# Editing a minibinder against a bacterial HD domain-containing protein

The target was a bacterial HD domain-containing protein.

Target sequence: MALSLADIHRLITRRGEEYYGAEGVSQREHALQCAELAEKAGASPALITAALLHDLGHLVHEMGDDPAAEGVDDVHQFLALPFLRPLFGDDVLEPIRLHVDAKRYLCAAQPGYRGMLSFASQRSLDLQGGTMTQSAAAEFIARPYAADAVRLRQWDDLAKVPGKATPSLEHYLAIAAEATRSVPA

Starting binder sequence: MSRAGRMREELEREAVEVRRAFRELEENYPYLSFADRLRRAQEFRRRANALWNRAVPYGPRVVRELDRYDFIVLRKLRELQEEAARAAS

Computed backbone of the complex, before any changes:
């Protein structure tokens, strides 16, 4: 089942205002704030798109997701990928896939990072495998797009400001359309 | 009243005390040293986290309120971290 950009627009608009994570913003607010941080940092259209869509899995789980996924909480980074693969290449999809492991990497690589995580992010870290060992961190950062996943994770941590004004969803979907230009029909 | 109902009421009363602590932190924050800002922000977060974990099974009201305070305090901690990094560079 593939999503079009119009489908993504409807999903974020319809579901993204109804769902509150434990982090104090709606899914729509979080997505837009993450995309804005990427844009202000001068990120590529692909990485801005990854930032916009990185939590889309939370909005698609009702389309066939298992209730048990809530108990594990590390599945959302994968749930949307099959639907996005027809639209985007690895420059969008790999940062999304890796952004949870990027949290685990940052806990190993940056002193004090773990203490700066939200309560929900600290709780989920242990369920997701905890802080990486030194050798696992070295392997992780050597992967293609891992540096982009690390940048995305840092924006993810910051994109939690209730009521903050951002550019529109339509603005970021136009950028996402640029990220699809080289993908075959 | 059920045991869950009594626990929710207790957690909401504790949330009032955490709310008061948050407001006190906010009011004093501009006048604190770097070290006191860091210490008090971290102390608040530990207190809020303890209540947060106890509140999770009893519905979202207390959890969401504590998340709001915590997100504000995390921004303060991030700013302090960046100030320290700039001073070291």
């Amino acid at each position: 089942m593939a999503l079009s950009l119009a489908d993504i627009h409807r999903l974020i608009t319809r579901r993204g205002e109804e769902y509150y994570g434990a982090e104090g913003v709606s899914q729509r607010e979080h997505a837009l704030q993450c995309a804005e941080l990427a844009e202000k940092a001068g990120a590529s259209p692909a990485l801005i798109t990854a930032a916009l869509l990185h939590d889309l899995g939370h909005l698609v789980h009702e389309m066939g997701d298992d209730p048990a996924a809530e108990g594990v909480d590390d599945v959302h980074q994968f749930l949307a990928l099959p639907f996005l693969r027809p639209l985007f290449g690895d420059d969008v999809l790999e940062p999304i896939r890796l952004h949870v492991d990027a949290k685990r990497y940052l806990c190993a690589a940056q002193p004090g990072y773990r203490g700066m995580l939200s309560f929900a992010s600290q709780r989920s870290l242990d369920l997701q495998g905890g802080t990486m060992t030194q050798s696992a961190a070295a392997e992780f950062i050597a992967r293609p797009y891992a540096a982009d996943a690390v940048r995305l994770r840092q924006w993810d941590d910051l994109a939690k400001v209730p009521g903050k004004a951002t550019p529109s969803l339509e603005h970021y979907l136009a950028i996402a359309a640029e990220a699809t230009r080289s993908v075959p029909a | 009243m059920s045991r869950a109902g009594r626990m929710r009421e207790e957690l909401e009363r504790e949330a009032v005390e955490v709310r008061r602590a948050f407001r006190e932190l906010e009011e004093n924050y501009p006048y604190l040293s770097f070290a006191d800002r860091l210490r008090r922000a971290q102390e608040f977060r530990r207190r809020a986290n303890a209540l947060w974990n106890r509140a999770v099974p009893y519905g979202p009201r207390v959890v969401r309120e504590l998340d709001r305070y915590d997100f504000i305090v995390l921004r303060k901690l991030r700013e302090l971290q960046e100030e320290a990094a700039r001073a070291a560079s």

All structures and outcomes here were computed rather than measured, with each effect judged by comparing predicted interfaces.

## 1. Leu74Lys

The binder edit Leu74Lys was predicted to weaken binding relative to the starting design, which remained the incumbent. It put a positive charge in place of a hydrophobic side chain on helix 3. Neither design could be placed reliably on the target, so no particular contact could be blamed.

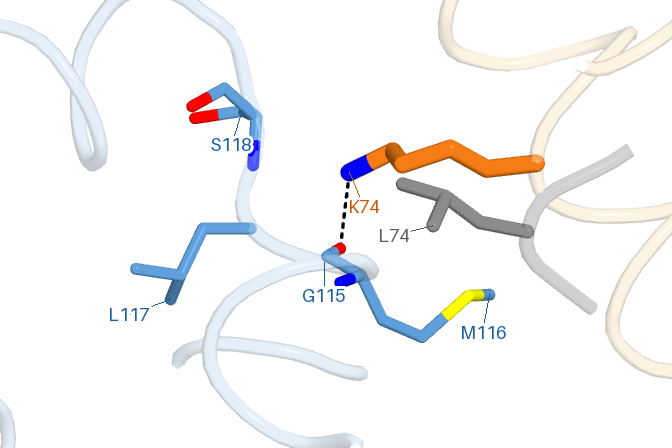
Leu74Lys is shown with target Gly115, Met116, Leu117 and Ser118, with the old side chain gray, the new one orange and the target's residues blue. The close-ups each come from a single predicted structure, whose polar contacts are dashed; the text counts only contacts that most of the models share.

## 2. Val56Lys/Asp67Pro

The Val56Lys/Asp67Pro candidate ranked lower than the incumbent. It added a charge to helix 2 and a proline to helix 3, and its binding mode stayed uncertain. Proline lacks the backbone hydrogen-bond donor that a helix relies on and may have distorted helix 3, though the two edits were not separated.

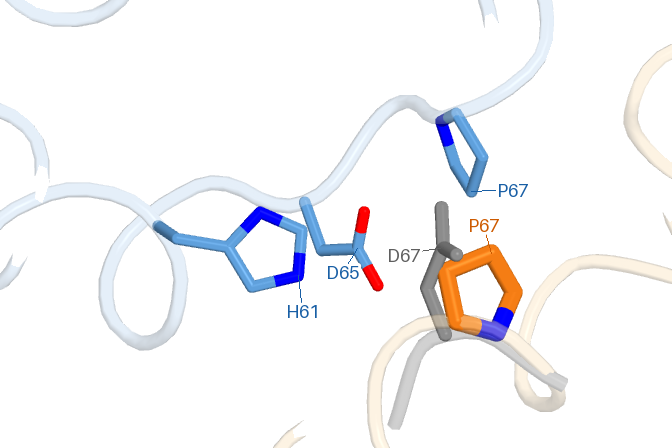
Asp67Pro appears with target His61, Asp65 and Pro67, with the old binder overlaid on the new pose.

## 3. Arg75Lys

With Arg75Lys, predicted binding was essentially unchanged, and the edit was not kept. Both side chains are long and positively charged, so this was a conservative exchange on helix 3. The binder still lacked a dependable position on the target.

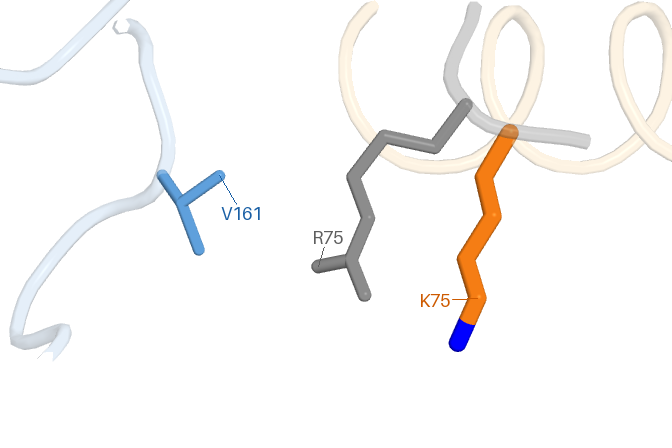
Arg75Lys is drawn with target Val161.

## 4. Leu77Phe

Leu77Phe was predicted to destabilize the complex. This helix 3 position stayed hydrophobic, but its branched side chain became a larger, flat ring. With the docking unresolved, contacts could not explain the loss.

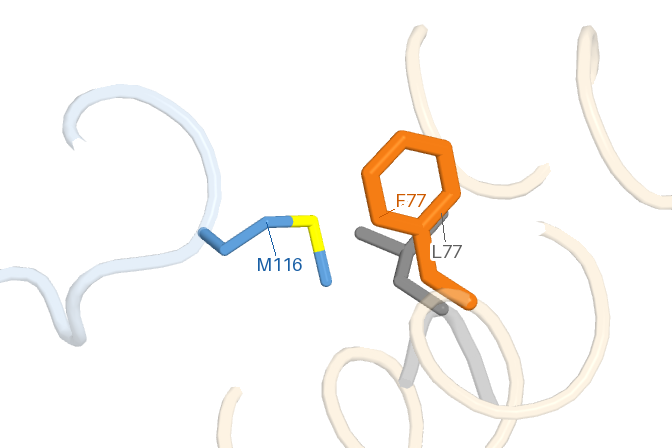
Leu77Phe is shown with target Met116.

## 5. Arg45Pro/Phe71Ser

Predicted binding was weaker for Arg45Pro/Phe71Ser. No trustworthy interface emerged, leaving only general chemistry as a guide. Proline may have disrupted helix 2, while serine removed a broad hydrophobic surface from helix 3, and either could have mattered.

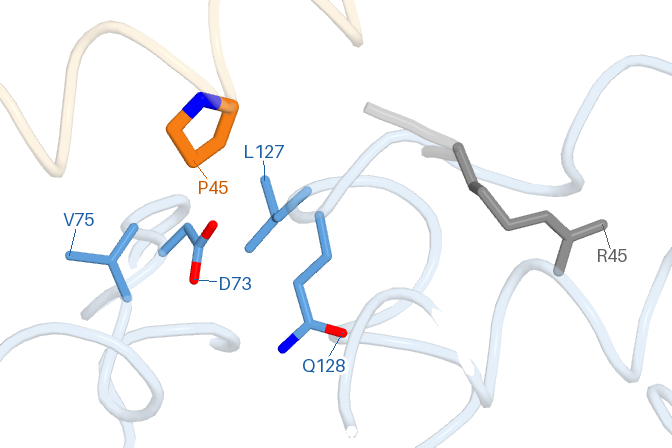
Arg45Pro appears with target Asp73, Val75, Leu127 and Gln128, with the old binder superimposed on the new pose.

## 6. Arg78Val

Arg78Val ranked below the incumbent. A long, charged side chain on helix 3 gave way to a short one that branches close to the backbone and is less suited to helices. That may have contributed, but the binder's placement was too uncertain to tell.

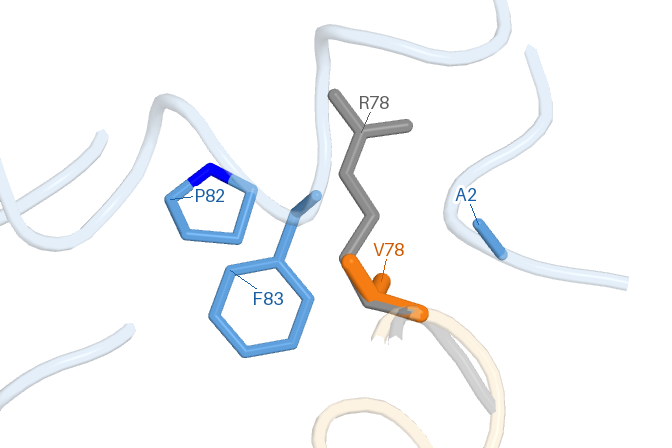
Arg78Val is drawn with target Ala2, Pro82 and Phe83, with the old binder aligned to the new pose.

## 7. Arg78Met/Gln81Arg

Together, Arg78Met/Gln81Arg were predicted to weaken binding. The pair moved a positive charge about one turn along helix 3 without settling the binder on the target. Methionine suits helices well, so helix preference alone seemed unlikely to explain both candidates that removed Arg78.

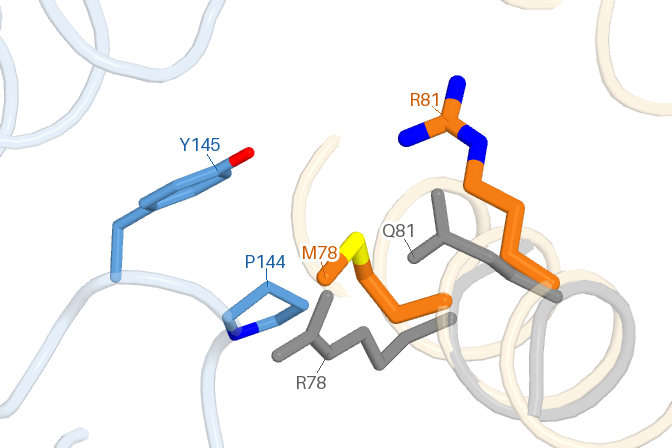
Arg78Met/Gln81Arg is shown with target Pro144 and Tyr145, with the old binder overlaid on the new pose.

## 8. Arg64Ile/Leu77Trp

The Arg64Ile/Leu77Trp candidate ranked lower. Helix 3 lost a charge and gained hydrophobic bulk, yet no credible interface formed. Both candidates with an aromatic ring at position 77 had lost ground, although here the loss of Arg64 could equally have been responsible.

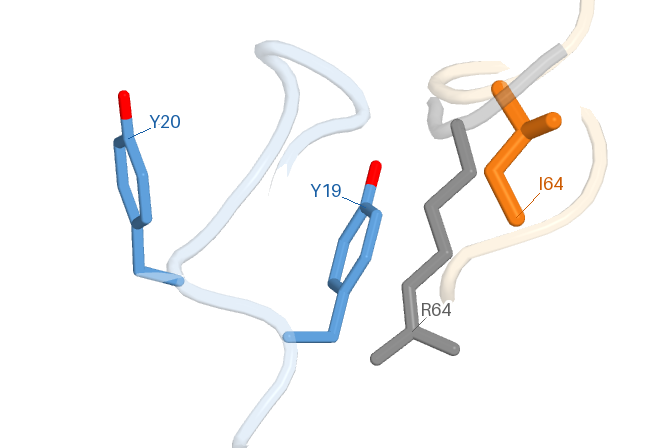
Arg64Ile appears with target Tyr19 and Tyr20.

## 9. Arg75Leu

Arg75Leu made predicted binding weaker. There were no reliable contacts to compare, but lysine had been tolerated at this helix 3 position and leucine was not. That pattern suggested a preference for a positive, or at least polar, side chain.

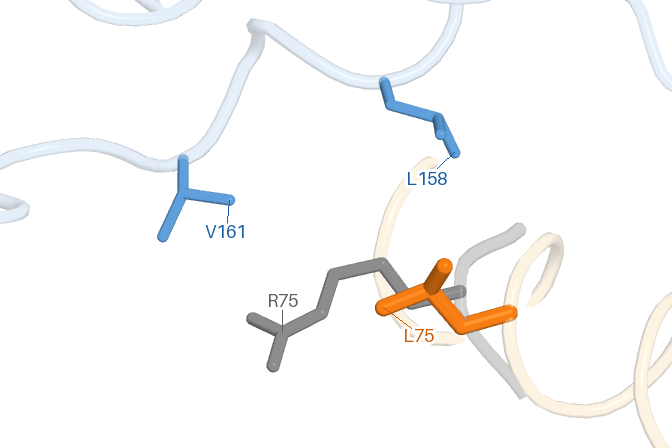
Arg75Leu is drawn with target Leu158 and Val161.

## 10. Asp70Met

Asp70Met was predicted to destabilize the complex. A short, acidic side chain on helix 3 became longer and nonpolar. The binding mode remained undefined, so it was unclear whether size or charge mattered.

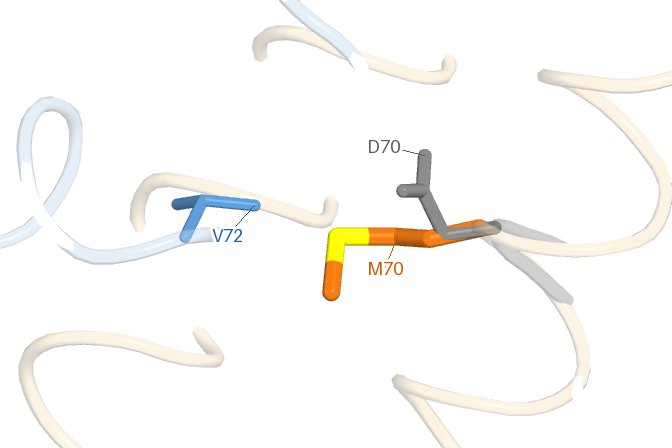
Asp70Met is shown with target Val72, with the old binder superimposed on the new pose.

## 11. Asp67Arg/Glu83Arg

Asp67Arg/Glu83Arg ranked lower, leaving the starting design as the incumbent. The two charge reversals made helix 3 considerably more positive. They produced no well-defined interface from which to read a cause.

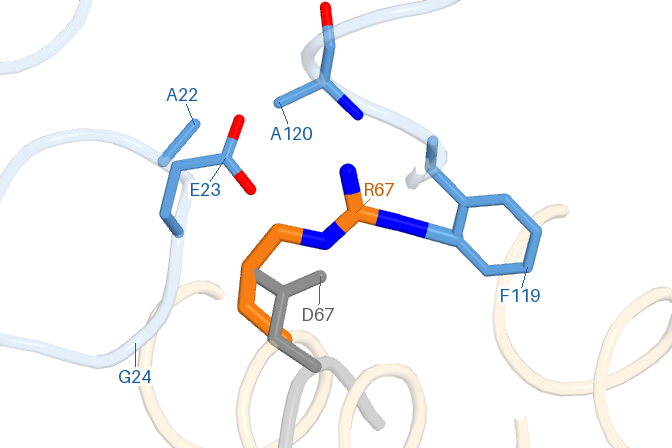
Asp67Arg appears with target Ala22, Glu23, Gly24, Phe119 and Ala120.

## 12. Asn49His

With Asn49His, predicted binding was far stronger, and this candidate became the incumbent. Whereas the asparagine version had no reliable placement, the binder now docked in a defined way, with His49 on helix 2 resting against target Phe119.

Histidine's flat aromatic ring offers a phenyl group more surface than asparagine's small amide does, which plausibly helped anchor the binder. The gain belonged to this single edit, though it probably reflected the whole interface settling into place as well as the local contact.

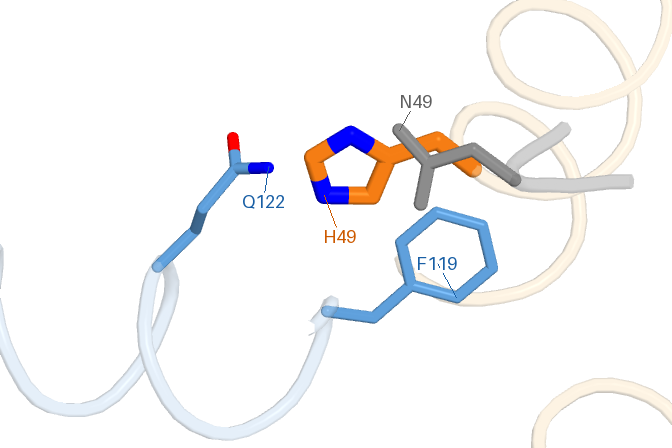
Asn49His is drawn with target Phe119 and Gln122.

## 13. Ala48Val/Asp70Ile

Adding Ala48Val/Asp70Ile was predicted to weaken binding greatly, and the pair was dropped. In the incumbent, Ala48 on helix 2 and Asp70 on helix 3 both lay against target Phe119. After the edits, the binder no longer docked reliably.

Both replacements are more hydrophobic, which might seem to suit a phenylalanine neighbour, but both are also bulkier near the backbone. They may have crowded the space that the target's ring occupied, although neither edit was tested alone.

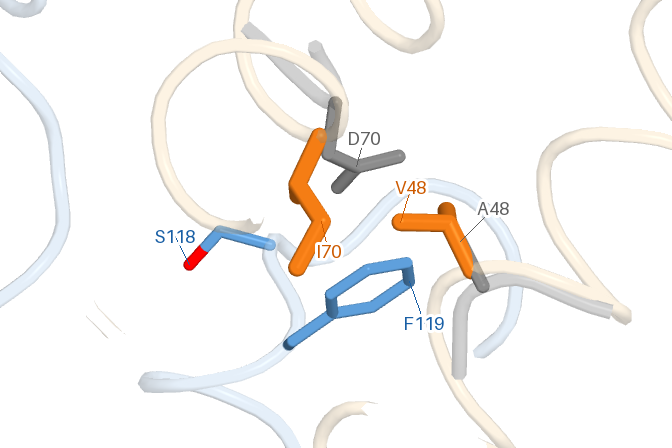
Ala48Val/Asp70Ile is shown with target Ser118 and Phe119, with the candidate overlaid on the earlier design's pose.

## 14. Val56Asn

Val56Asn ranked about level with the incumbent and was not adopted. Valine on helix 2 had touched target Ala69 and Arg123, whereas asparagine kept only the Arg123 contact. Since a polar side chain of similar size served about as well, the nonpolar contact with target Ala69 appeared to contribute little.

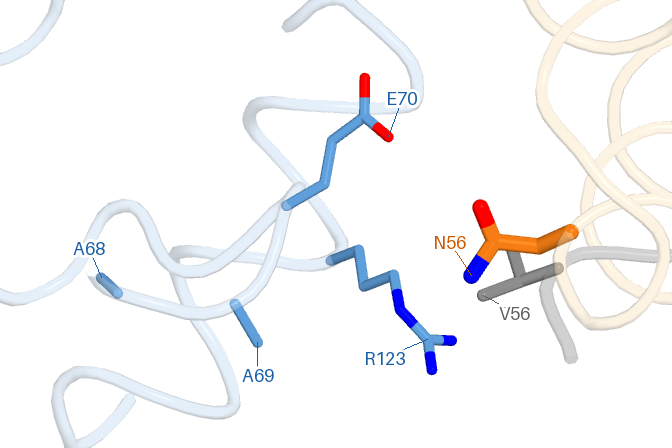
Val56Asn appears with target Ala68, Ala69, Glu70 and Arg123.

## 15. Gln42Trp/Asp67Ser

Gln42Trp/Asp67Ser was predicted to strengthen binding, and both edits joined His49 in the new incumbent. On helix 2, Gln42 had made no consistent contact, while tryptophan reached target Met116. A broad indole ring is a natural partner for methionine's flexible, sulfur-containing side chain.

On helix 3, Asp67 had rested against target Ala22. Serine instead hydrogen-bonded to that residue's backbone and sat against target Glu23, where a small, neutral side chain may fit better than a second negative charge. Elsewhere, binder Trp52 and Val63 gained contact with target Ala22, and binder Arg64 with target Tyr19. This suggested closer seating against the target loop, but the credit could not be divided between the edits.

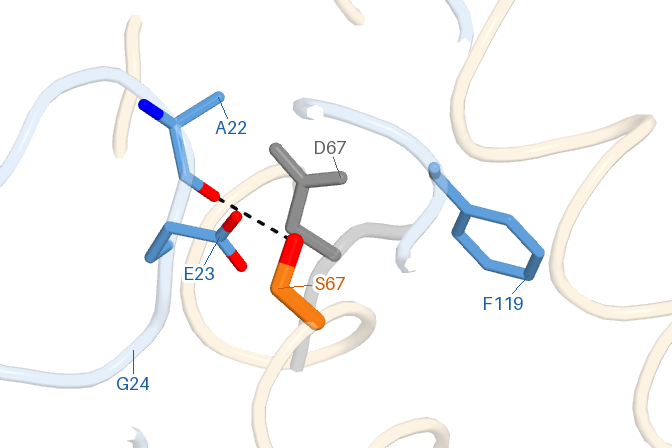
Asp67Ser is drawn with target Ala22, Glu23, Gly24 and Phe119.

## 16. Phe71Gly

Phe71Gly left predicted binding about the same, so the incumbent kept its phenylalanine. That helix 3 ring had touched target Leu158, Lys160 and Val161, whereas glycine made no lasting contact. Binder Trp52 and Arg64 also lost their packing against target Ala22.

The contacts did not explain why these losses went unpenalized. A side chain can evidently lie in a predicted interface without being essential to it.

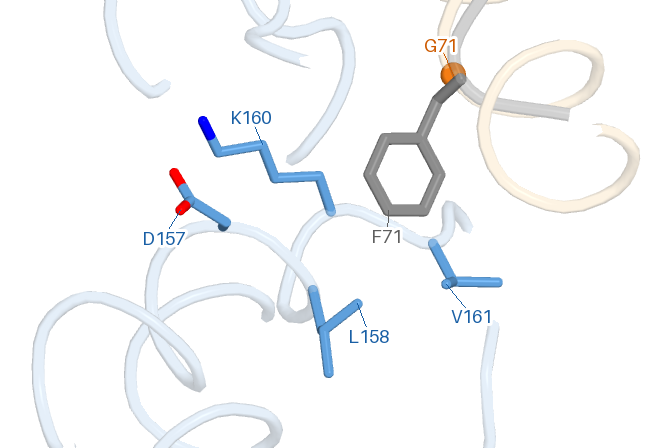
Phe71Gly is shown with target Asp157, Leu158, Lys160 and Val161.

## 17. Glu10Arg/His49Met

Glu10Arg/His49Met ranked lower and was discarded. Position 10 on helix 1 had no persistent contact with the target in either form, while Met49 touched target Phe119 as histidine had. A flexible chain may match that ring less well than histidine does, consistent with the earlier advantage over asparagine. An indirect effect of the charge reversal at position 10 could not be excluded.

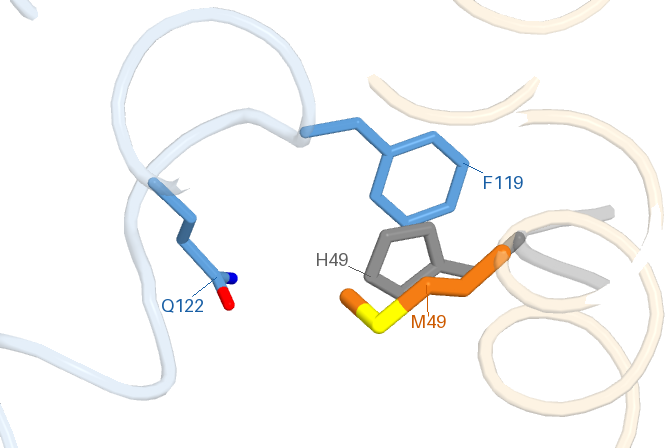
His49Met appears with target Phe119 and Gln122.

## 18. Arg45Tyr/Arg68Tyr

Arg45Tyr/Arg68Tyr was predicted to destabilize the complex severely, and the incumbent stood. Binder Arg45 on helix 2 had hydrogen-bonded to the backbone of target Gly115 and Leu117, and Arg68 on helix 3 had lain against target Gly24 and Pro162. With the tyrosines, the defined binding mode disappeared.

Arginine can donate hydrogen bonds to several backbone carbonyls at once, which tyrosine's single hydroxyl cannot match. Losing that bridge was a plausible cause, but so was a poor fit of the rigid ring at position 68.

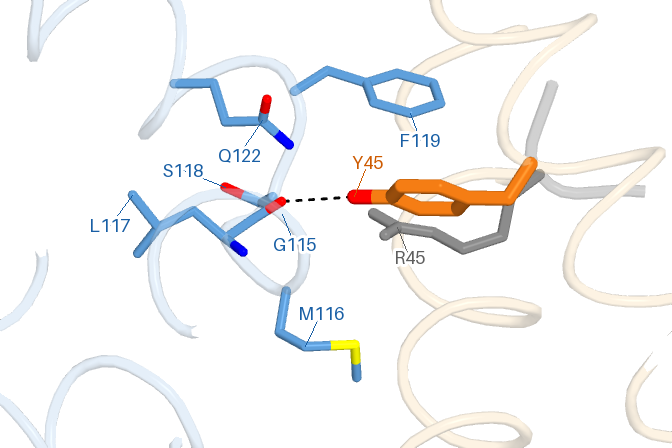
Arg45Tyr is drawn with target Gly115, Met116, Leu117, Ser118, Phe119 and Gln122.

## The final design and what the target favored

The best design carried Gln42Trp/Asn49His/Asp67Ser. It ranked far higher than the start, and its interface was predicted with confidence.

Final binder sequence: MSRAGRMREELEREAVEVRRAFRELEENYPYLSFADRLRRAWEFRRRAHALWNRAVPYGPRVVRELSRYDFIVLRKLRELQEEAARAAS

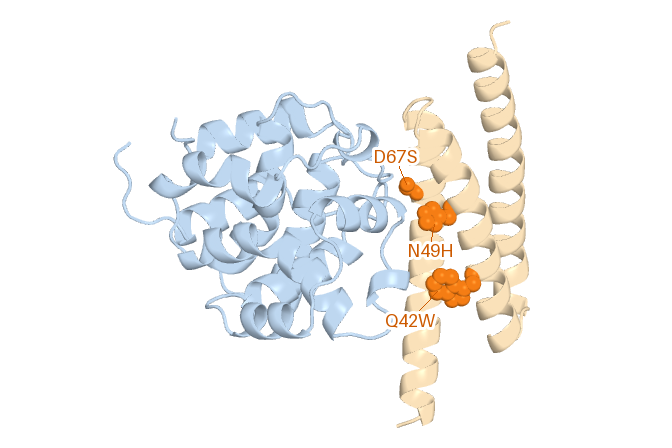
The whole final complex is shown with the target pale blue, the binder pale orange and the side chains of Gln42Trp/Asn49His/Asp67Ser as orange spheres.

The predictions favored a binder whose helices 2 and 3 surrounded target Phe119. Histidine at binder position 49 had the clearest support, and Ala48, Trp52 and Asp70 completed the setting for that ring. Nearby, target Met116 was met by binder Trp42, Leu74, Leu77 and Gln81, a largely hydrophobic group.

Polar side chains engaged the backbone of the target's loops. Binder Arg45 bonded to target Gly115 and Leu117, and binder Ser67 to target Ala22. Binder Arg64 bonded to target Gly21 and formed a salt bridge with target Asp65. A large aromatic at position 42 and a small hydrogen-bonding residue at 67 were favored as a pair, while binder positions 56 and 71 tolerated the changes tried on the docked designs.

The predictions argued most strongly against adding branched bulk at binder positions 48 and 70 together, or exchanging both Arg45 and Arg68 for tyrosine. Less certain evidence, from candidates without a defined interface, disfavored prolines within the helices, lysine at 74, aromatics at 77, and loss of the positive side chains at 75 or 78. Overall, they favored a close fit around target Phe119 and Met116, backed by hydrogen bonds to the loops, over simply adding hydrophobic surface.